# Improving a Minibinder Against a DUF4156 Domain-Containing Protein, One Mutant at a Time

The target was a DUF4156 domain-containing protein, and the binder was a 74-residue minibinder.

Target sequence: MKTLLLIAAWIPAVALAAPPRCESWPINMGLVHLKNAGMTDPTKLDESKTKAKLIASEKVGKDLYRQIYDITYRERTGNTIEIITSSEASSEECSMSGVDVYVVSRKIIGQ

Starting binder sequence: MSELEKKFRAFVDLVKSGSDDDEKLHELYRELGDYVKENKEEAREFFKSQGLDPEAMVALGLGALAKEFPELFQ

Here is the predicted structure of the unmutated complex.
């Protein structure tokens, strides 16, 4: 009887499994789409300053997650561009879909 | 022209054309990436022969590939 309580404690640990770490794919295609839209030039960016935050990861299939990233690119001038991306990833592949890009325009600071 | 070079140019040329065809870009990226995954030594030699380092790969829209296979650029 009391052993059933130990099984219930196990369930929360399974629910805490980390989402796939797949930021490189949406960062990559975010730059491609921004470049092709004439909004930035990848050669002007400080890639070490690119920030990506996973803001949502929803299981939509057996091993398939719809992931939403908030990505900020930084130009060497200090200007930034913020986008929201939507793409699909699995535990083994980050590029399970193309990347939808939504531009969250940022103001030019002090220029 | 090798199969690797054909796949590489297919993706890179589409990016350079200014295409917003995300589905086609994804398709070509996966074809290239799958080939690179299965043919890493060939890919290392090809990228070296083209003078491509990780920074150059970012400029071509292949930064994610360079991040996934950093060993190809050492």
């Amino acid at each position: 009887m009391k052993t059933l309580l130990l099984i219930a404690a196990w369930i929360p640990a399974v629910a805490l499994a980390a989402p796939p770490r797949c930021e490189s794919w949406p960062i990559n295609m975010g730059l491609v789409h921004l470049k092709n839209a004439g909004m930035t030039d990848p050669t002007k960016l400080d890639e070490s300053k690119t920030k990506a935050k996973l803001i949502a990861s929803e299981k939509v299939g057996k091993d398939l997650y719809r992931q939403i990233y908030d990505i900020t690119y930084r130009e060497r001038t200090g200007n930034t561009i913020e986008i929201i991306t939507s793409s699909e990833a699995s535990s083994e592949e980050c590029s399970m879909s193309g990347v939808d890009v939504y531009v969250v325009s940022r103001k030019i600071i002090g220029q | 022209m090798s199969e690797l070079e054909k796949k590489f140019r297919a993706f890179v040329d589409l990016v350079k054309s200014g295409s917003d065809d995300d589905e086609k870009l994804h398709e070509l990226y996966r074809e290239l990436g799958d080939y690179v995954k299965e043919n890493k030594e060939e890919a290392r030699e090809f990228f070296k022969s083209q003078g491509l380092d990780p920074e150059a790969m970012v400029a071509l829209g292949l930064g994610a590939l360079a991040k996934e296979f950093p060993e190809l650029f050492q």

The binding site had two parts. One was largely helical and ran from the target's Ser24 and Trp25 through Asn28, Met29, Val32 and His33 to Asn36, with Pro42 and Glu47 further along. The other was a loop from Glu93 through Ser95 to Val99, leading into Asp100. In the starting design, the binder's helix 2 lay across both parts: Leu25 met Met29, Tyr29 lay against Trp25 and Ser95, and His26 and Arg30 reached the loop. Helix 5 placed Ala64 beside Ser24, Trp25 and Asn28.

The structures and binding outcomes below are all computational estimates; none has been measured. Each mutant was compared with the working design, meaning the best design reached up to that point.

## 1. Mutant D20N/V58K

The D20N/V58K mutant was expected to strengthen the complex greatly, and it became the working design. Asp20, in the loop before helix 2, had made no steady contact. Asn20 hydrogen-bonded to the side chain and backbone of the target's His33 and packed against His33 and Asn36. On helix 4, Lys58 kept Val58's packing on the target's Glu47, where its positive charge probably suited the acidic neighbor. Because the mutations came together, their shares of the gain are unknown.

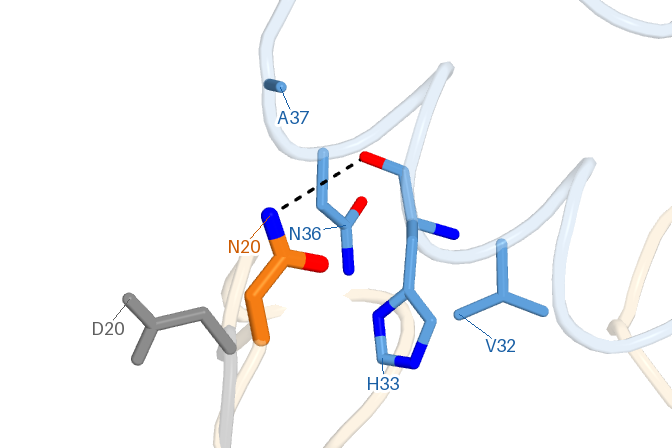
Mutation D20N near target residues Val32, His33, Asn36 and Ala37, with the old side chain in gray, the new one in orange and the target's residues in blue. Throughout, dashed lines are the polar contacts of just the one model drawn; a bond that most other predictions lack is treated as absent in the text.

## 2. Mutant A64D

The A64D mutant was scored against the working design, and its predicted binding was judged far worse. The working design stood. Ala64, on helix 5, had packed against the target's Ser24, Trp25 and Asn28, and its backbone had hydrogen-bonded to Asn28. With Asp64 the model settled on no reliable placement, so no new contacts could be read. A likely reason is that a larger, charged side chain suited this close-packed spot poorly.

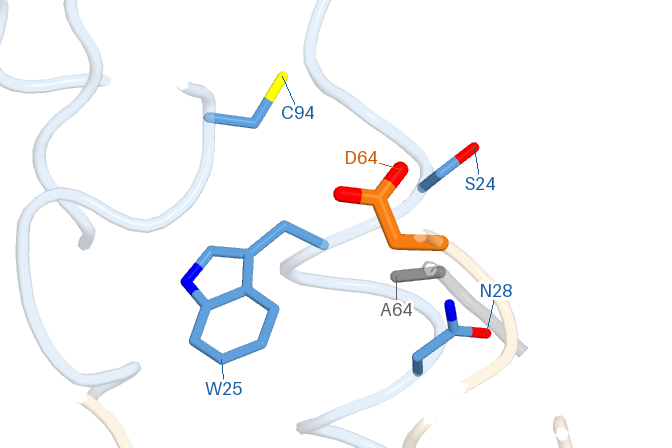
Mutation A64D, with target residues Ser24, Trp25, Asn28 and Cys94.

## 3. Mutant R30E

With R30E, the predicted affinity of the binder for the target fell sharply, and the mutation was dropped. Arg30, on helix 2, had formed a salt bridge with the target's Glu93, hydrogen-bonded to Ser95 and packed against both. Glu30 gave no trustworthy pose. The reversal of charge probably explains the loss, since it set an acidic side chain toward an acidic target residue.

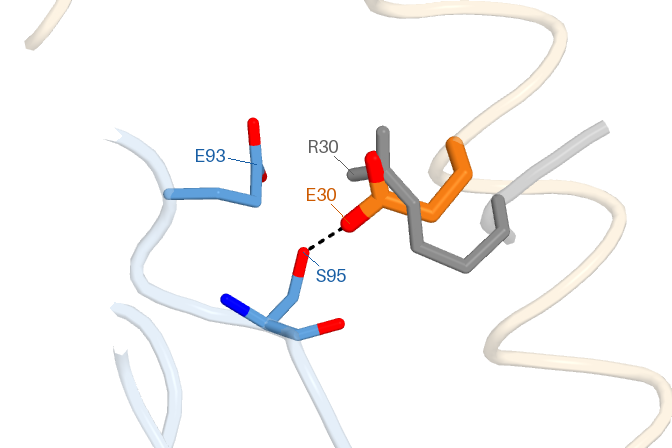
Mutation R30E, with target residues Glu93 and Ser95.

## 4. Mutant Y29H

In silico, Y29H should lower affinity for the target by a wide margin, so Tyr29 was retained. This helix 2 residue had packed against the target's Trp25 and Ser95. His29 left the complex without a dependable predicted pose. Histidine is also aromatic, but its ring is smaller and more polar, and it may have been a poorer partner for Trp25.

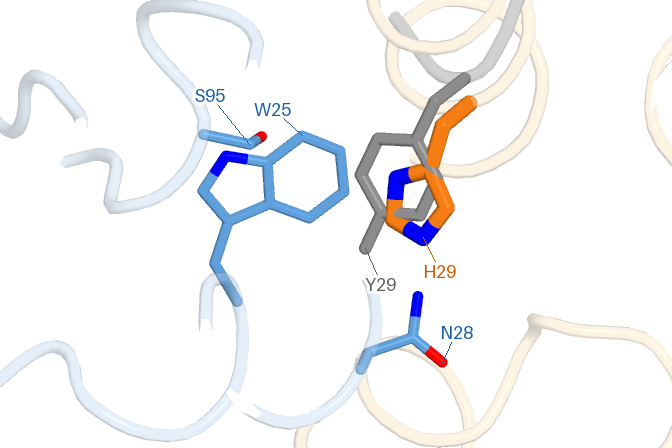
Mutation Y29H, with target residues Trp25, Asn28 and Ser95.

## 5. Mutant N20H

When N20H was introduced into the working design, predicted binding to the target was greatly weakened, and Asn20 stayed. Asn20 had hydrogen-bonded to the target's His33, through both side chain and backbone, and had packed on His33 and Asn36. No confident arrangement was predicted for His20. Its bulkier ring may not have fitted where the compact amide had.

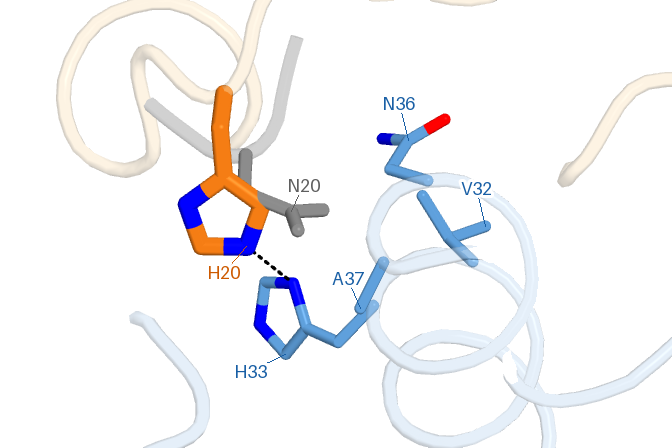
Mutation N20H, with target residues Val32, His33, Asn36 and Ala37.

## 6. Mutant G18R

Following G18R, the binder was predicted to bind the target far more weakly, and the working design was unchanged. Gly18, in the loop between helices 1 and 2, had only grazed the target's Asn36. With Arg18 the predicted complex lost its definition. The long side chain probably demanded room that glycine, having none, had not needed.

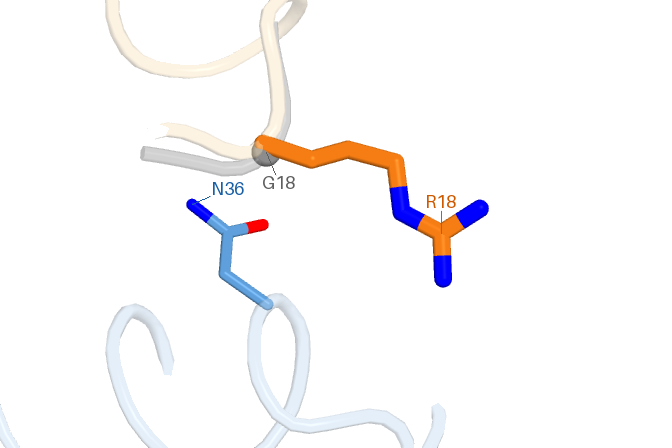
Mutation G18R near target residue Asn36, with the mutant laid onto the earlier design's pose.

## 7. Mutant G18E

The G18E mutant was expected to weaken the complex with the target severely, and it was not adopted. Glu18 made no more than glycine's slight contact with the target's Asn36, while the neighboring Asn20 lost its packing on that residue. Elsewhere, the binder's Lys37 gained a salt bridge with Glu93, which evidently did not compensate. The added side chain may have disturbed the loop that positions Asn20.

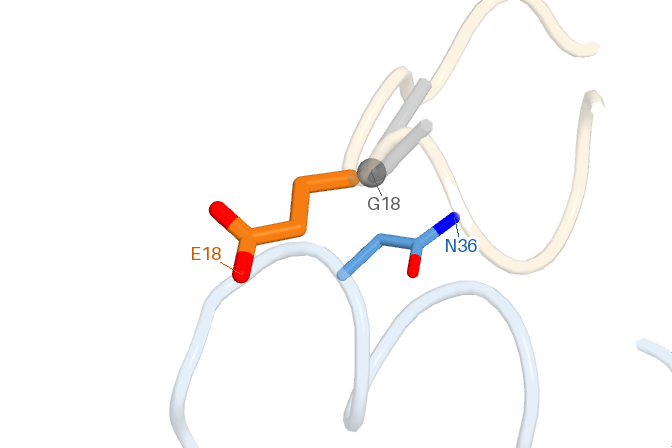
Mutation G18E, with target residue Asn36.

## 8. Mutant G33K

The G33K mutant was scored against the working design, and its predicted binding was judged better. It became the new working design. Gly33, on helix 2, had made no steady contact with the target. Lys33 formed a salt bridge with the target's Glu93, and this pairing of opposite charges is the likely source of the gain.

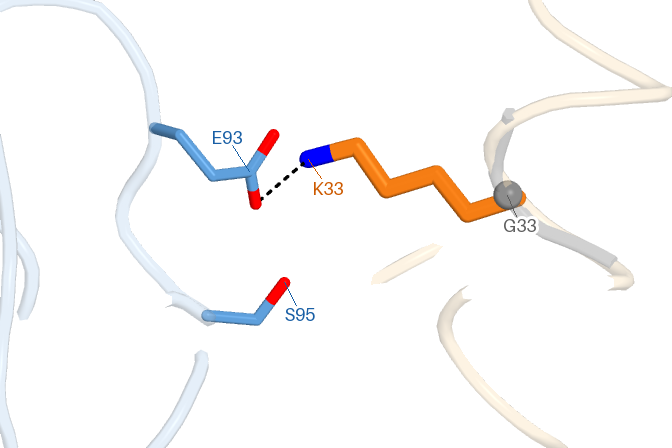
Mutation G33K, with target residues Glu93 and Ser95.

## 9. Mutant K67D

With K67D, the predicted affinity of the binder for the target rose clearly, and the mutation was carried forward. Lys67, on helix 5, had only brushed the target's Ser24. Asp67 packed on Ser24 and hydrogen-bonded to both Ser24 and Asn28. Elsewhere, the binder's Arg30 and Lys37 gained salt bridges with Glu93, and Arg30 a hydrogen bond to Ser95, while Gly61 lost its backbone hydrogen bond to Asn28. The shorter, acidic side chain probably suited these polar partners better than lysine had.

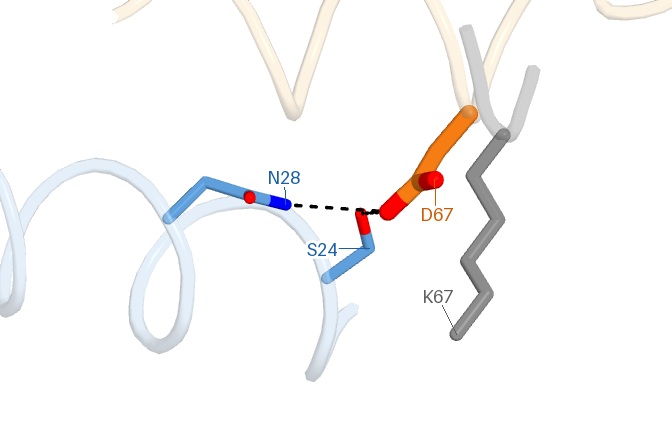
Mutation K67D, with target residues Ser24 and Asn28.

## 10. Mutant Y29R/K33Y

In silico, Y29R/K33Y should lower affinity for the target drastically, so neither mutation was kept. Arg29 gained a salt bridge with the target's Glu93 and hydrogen bonds to Ser95, but Tyr29's packing on Trp25 was gone. Tyr33 made no steady contact, so Lys33's salt bridge with Glu93 was lost as well. The binder also adopted a different pose. Losing the aromatic contact with Trp25 may have mattered, though the pair cannot be separated.

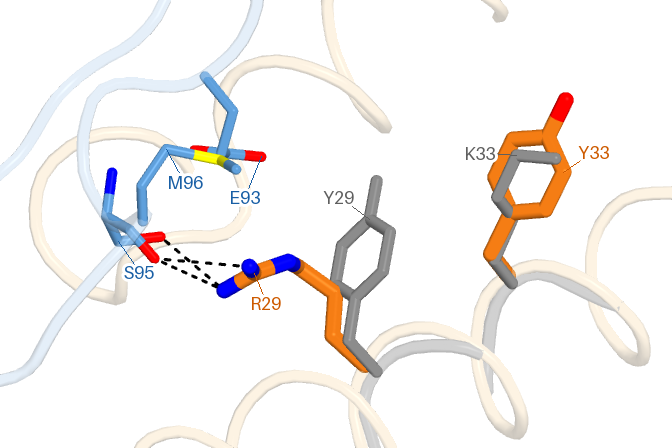
Mutations Y29R and K33Y near target residues Glu93, Ser95 and Met96, with the old binder laid onto the new pose.

## 11. Mutant K37L

When K37L was introduced into the working design, predicted binding to the target was left essentially unchanged, and Lys37 was kept. Lys37, on helix 2, had formed a salt bridge with the target's Glu93, whereas Leu37 made no steady contact. The loss was probably tolerated because the binder's Arg30 and Lys33 also paired with Glu93.

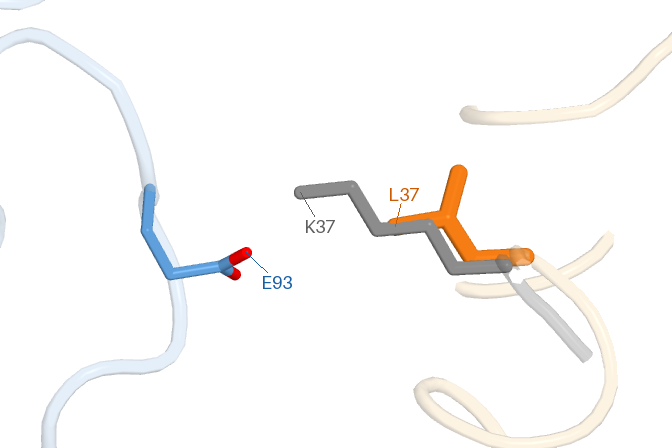
Mutation K37L, with target residue Glu93.

## 12. Mutant N20D/D22Q

Following N20D/D22Q, the binder was predicted to bind the target much more weakly, and the working design stood. Asp20 still hydrogen-bonded to the target's His33 and packed on it, but lost the bond to its backbone and the packing on Asn36. Asp22, at the start of helix 2, had hydrogen-bonded to His33 and to the backbone of Val99. Gln22 kept only packing on Val99. It was farther from a like-charge clash with Asp100, yet the lost hydrogen bonds probably cost more.

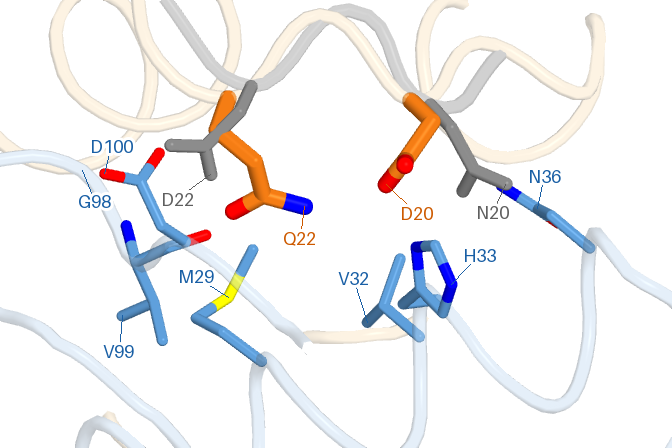
Mutations N20D and D22Q, with target residues Met29, Val32, His33, Asn36, Gly98, Val99 and Asp100.

## 13. Mutant V15I/K58S

The V15I/K58S mutant was expected to weaken the complex with the target greatly, and it was set aside. Ile15, on helix 1, kept valine's packing on the target's Val32 and its backbone hydrogen bond to Asn36. Lys58 had by then formed a salt bridge with Glu47 and packed on Glu47 and Pro42, whereas Ser58 had only faint contacts there. The missing charge and length at position 58 may explain the result, but no single mutation tested this.

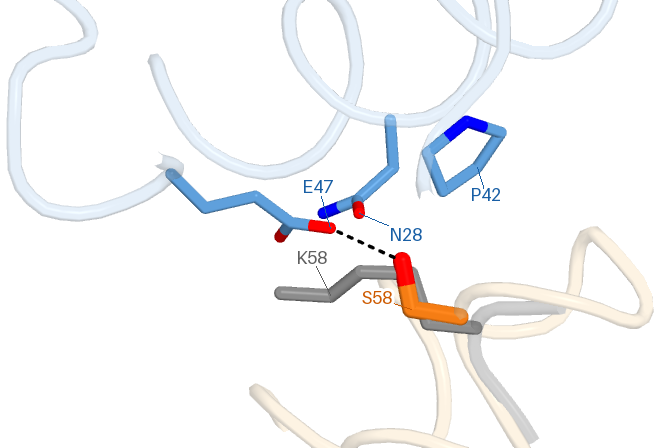
Mutation K58S, with target residues Asn28, Pro42 and Glu47.

## 14. Mutant G18F

The G18F mutant was scored against the working design, and its predicted binding was judged far worse. Gly18 remained. Phe18 packed against the target's Asn36, a contact glycine had scarcely made, but the binder's Asn20 lost its packing on His33. The large ring probably gained its own contact at its neighbor's expense.

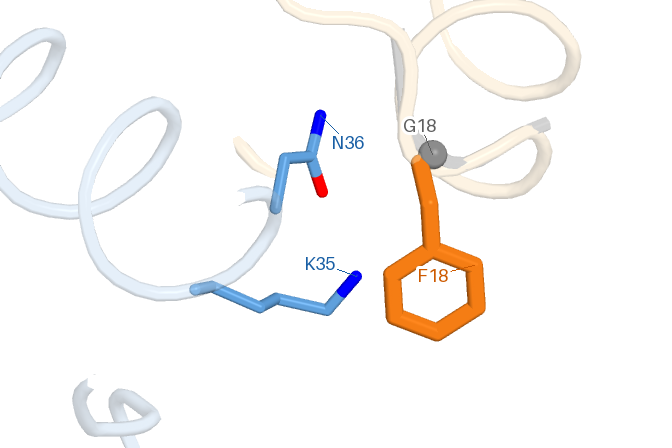
Mutation G18F, with target residues Lys35 and Asn36.

## 15. Mutant S19A/D22N

With S19A/D22N, the predicted affinity of the binder for the target fell, and the working design was retained. Ala19 lost the backbone hydrogen bond that Ser19 had made to the target's Asn36. Asn22 kept the hydrogen bonds to His33 and the backbone of Val99 and gained one to Asp100, but lost packing on His33 and Val99. The binder's Val15, Asn20 and His26 each lost a contact too. These scattered losses probably outweighed the gain, and the two mutations cannot be told apart.

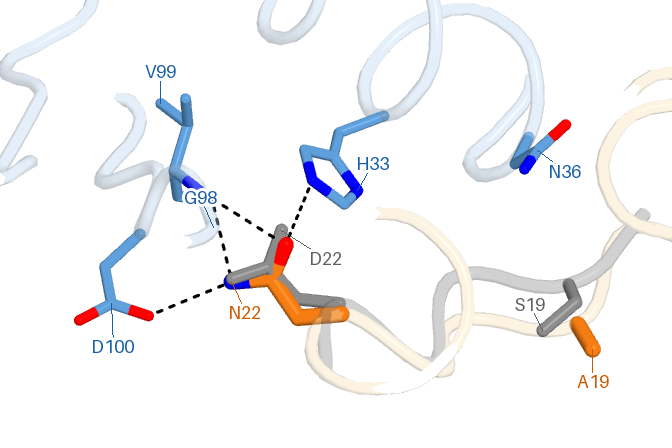
Mutations S19A and D22N, with target residues His33, Asn36, Gly98, Val99 and Asp100.

## 16. Mutant L25V

In silico, L25V should lower affinity for the target markedly, so Leu25 was kept. Leu25, on helix 2, had packed on the target's Met29, and Val25 scarcely reached it. Val15 and Ser19 also lost their backbone hydrogen bonds to Asn36, and Asn20 its hydrogen bond to the His33 side chain. The shorter side chain probably left the hydrophobic contact underfilled.

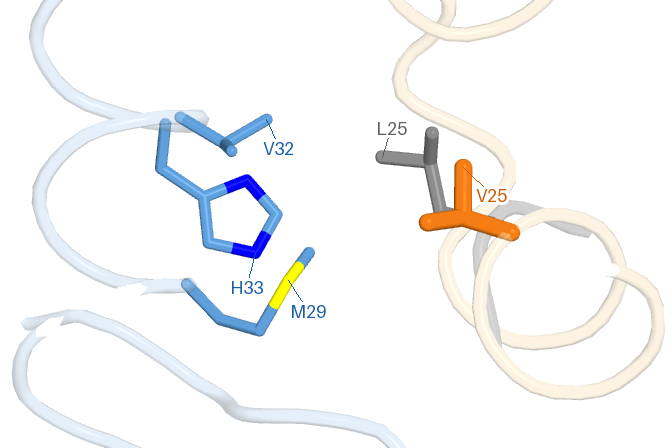
Mutation L25V, with target residues Met29, Val32 and His33.

## 17. Mutant K33R

When K33R was introduced into the working design, predicted binding to the target stayed about the same, and Lys33 was retained. Arg33 preserved the salt bridge with the target's Glu93 and added packing on it. The shared positive charge probably accounts for the equivalence.

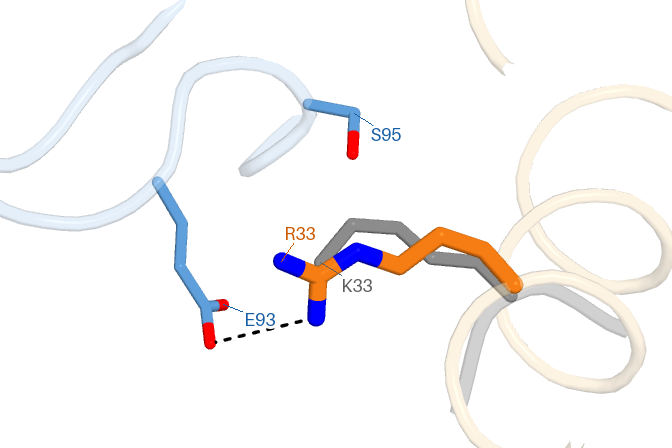
Mutation K33R, with target residues Glu93 and Ser95.

## 18. Mutant D22R/R30E

Following D22R/R30E, the binder was predicted to bind the target far more weakly, and neither mutation was adopted. Asp22 had hydrogen-bonded to the target's His33 and the backbone of Val99, while Arg30 had bridged to Glu93 and hydrogen-bonded to Ser95. The model found no credible pose for the mutant. R30E alone had already been predicted to be very harmful, so the effect of D22R remained unclear.

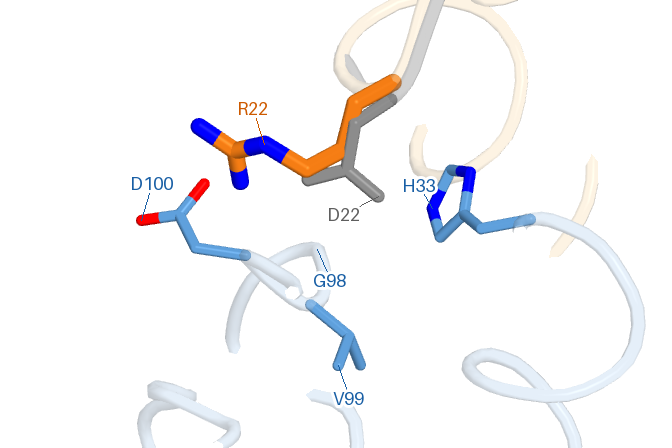
Mutation D22R near target residues His33, Gly98, Val99 and Asp100, with the mutant laid onto the earlier design's pose.

## 19. Mutant G18L/S19T

The G18L/S19T mutant was expected to weaken the complex with the target strongly, and the working design stood. Leu18 packed on the target's Asn36, but Thr19 lost the backbone hydrogen bond that Ser19 had made to that residue, and Val15 lost its own. The bulkier side chains probably shifted the loop, though the contacts do not show which mutation was responsible.

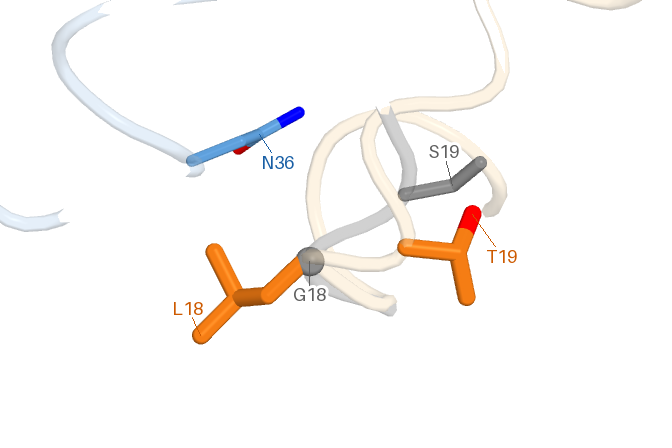
Mutations G18L and S19T, with target residue Asn36.

## The final design

The best design overall was the one reached with K67D. It differed from the start by D20N, G33K, V58K and K67D, and its predicted binding was far better.

Final binder sequence: MSELEKKFRAFVDLVKSGSNDDEKLHELYRELKDYVKENKEEAREFFKSQGLDPEAMKALGLGALADEFPELFQ

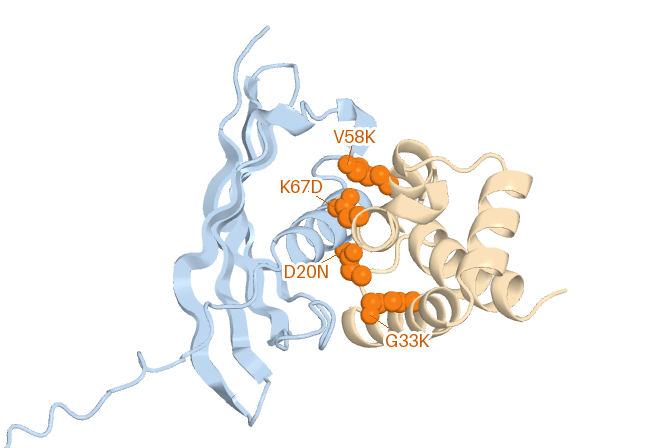
The whole final complex, with the target in pale blue, the binder in pale orange and the side chains that differ from the start, at positions 20, 33, 58 and 67, as orange spheres.

## What this target wants from a binder

The predictions favored a binder whose helix 2 carried most of the interface. Position 25 needed a leucine to fill the space at the target's Met29; valine was too short. Position 29 needed tyrosine against Trp25, as histidine failed there, and arginine failed alongside a second mutation.

The target's Glu93 called for positive charge. Arginine at position 30 was important, and glutamate there was harmful. Position 33 accepted lysine or arginine equally well, while position 37 could lose its charge without a predicted cost.

Around His33, the predictions favored asparagine at position 20, and histidine there was harmful. Aspartate at position 22 appeared valuable for its hydrogen bonds to His33 and Val99, but its replacements were tested only in pairs. Glycine at position 18 is best left alone: arginine, glutamate and phenylalanine each weakened predicted binding, as did leucine when paired with S19T. More contact with Asn36 did not rescue the larger side chains.

On helix 5, a small alanine at position 64 and a short, acidic aspartate at position 67 suited the surface around Ser24 and Asn28, whereas aspartate at position 64 did not. Lysine at position 58 matched the target's Glu47, though its own contribution was never isolated. Above all, the predictions favored matching charge and size to each spot while avoiding acidic groups near Glu93 and bulk in the tight loop at position 18.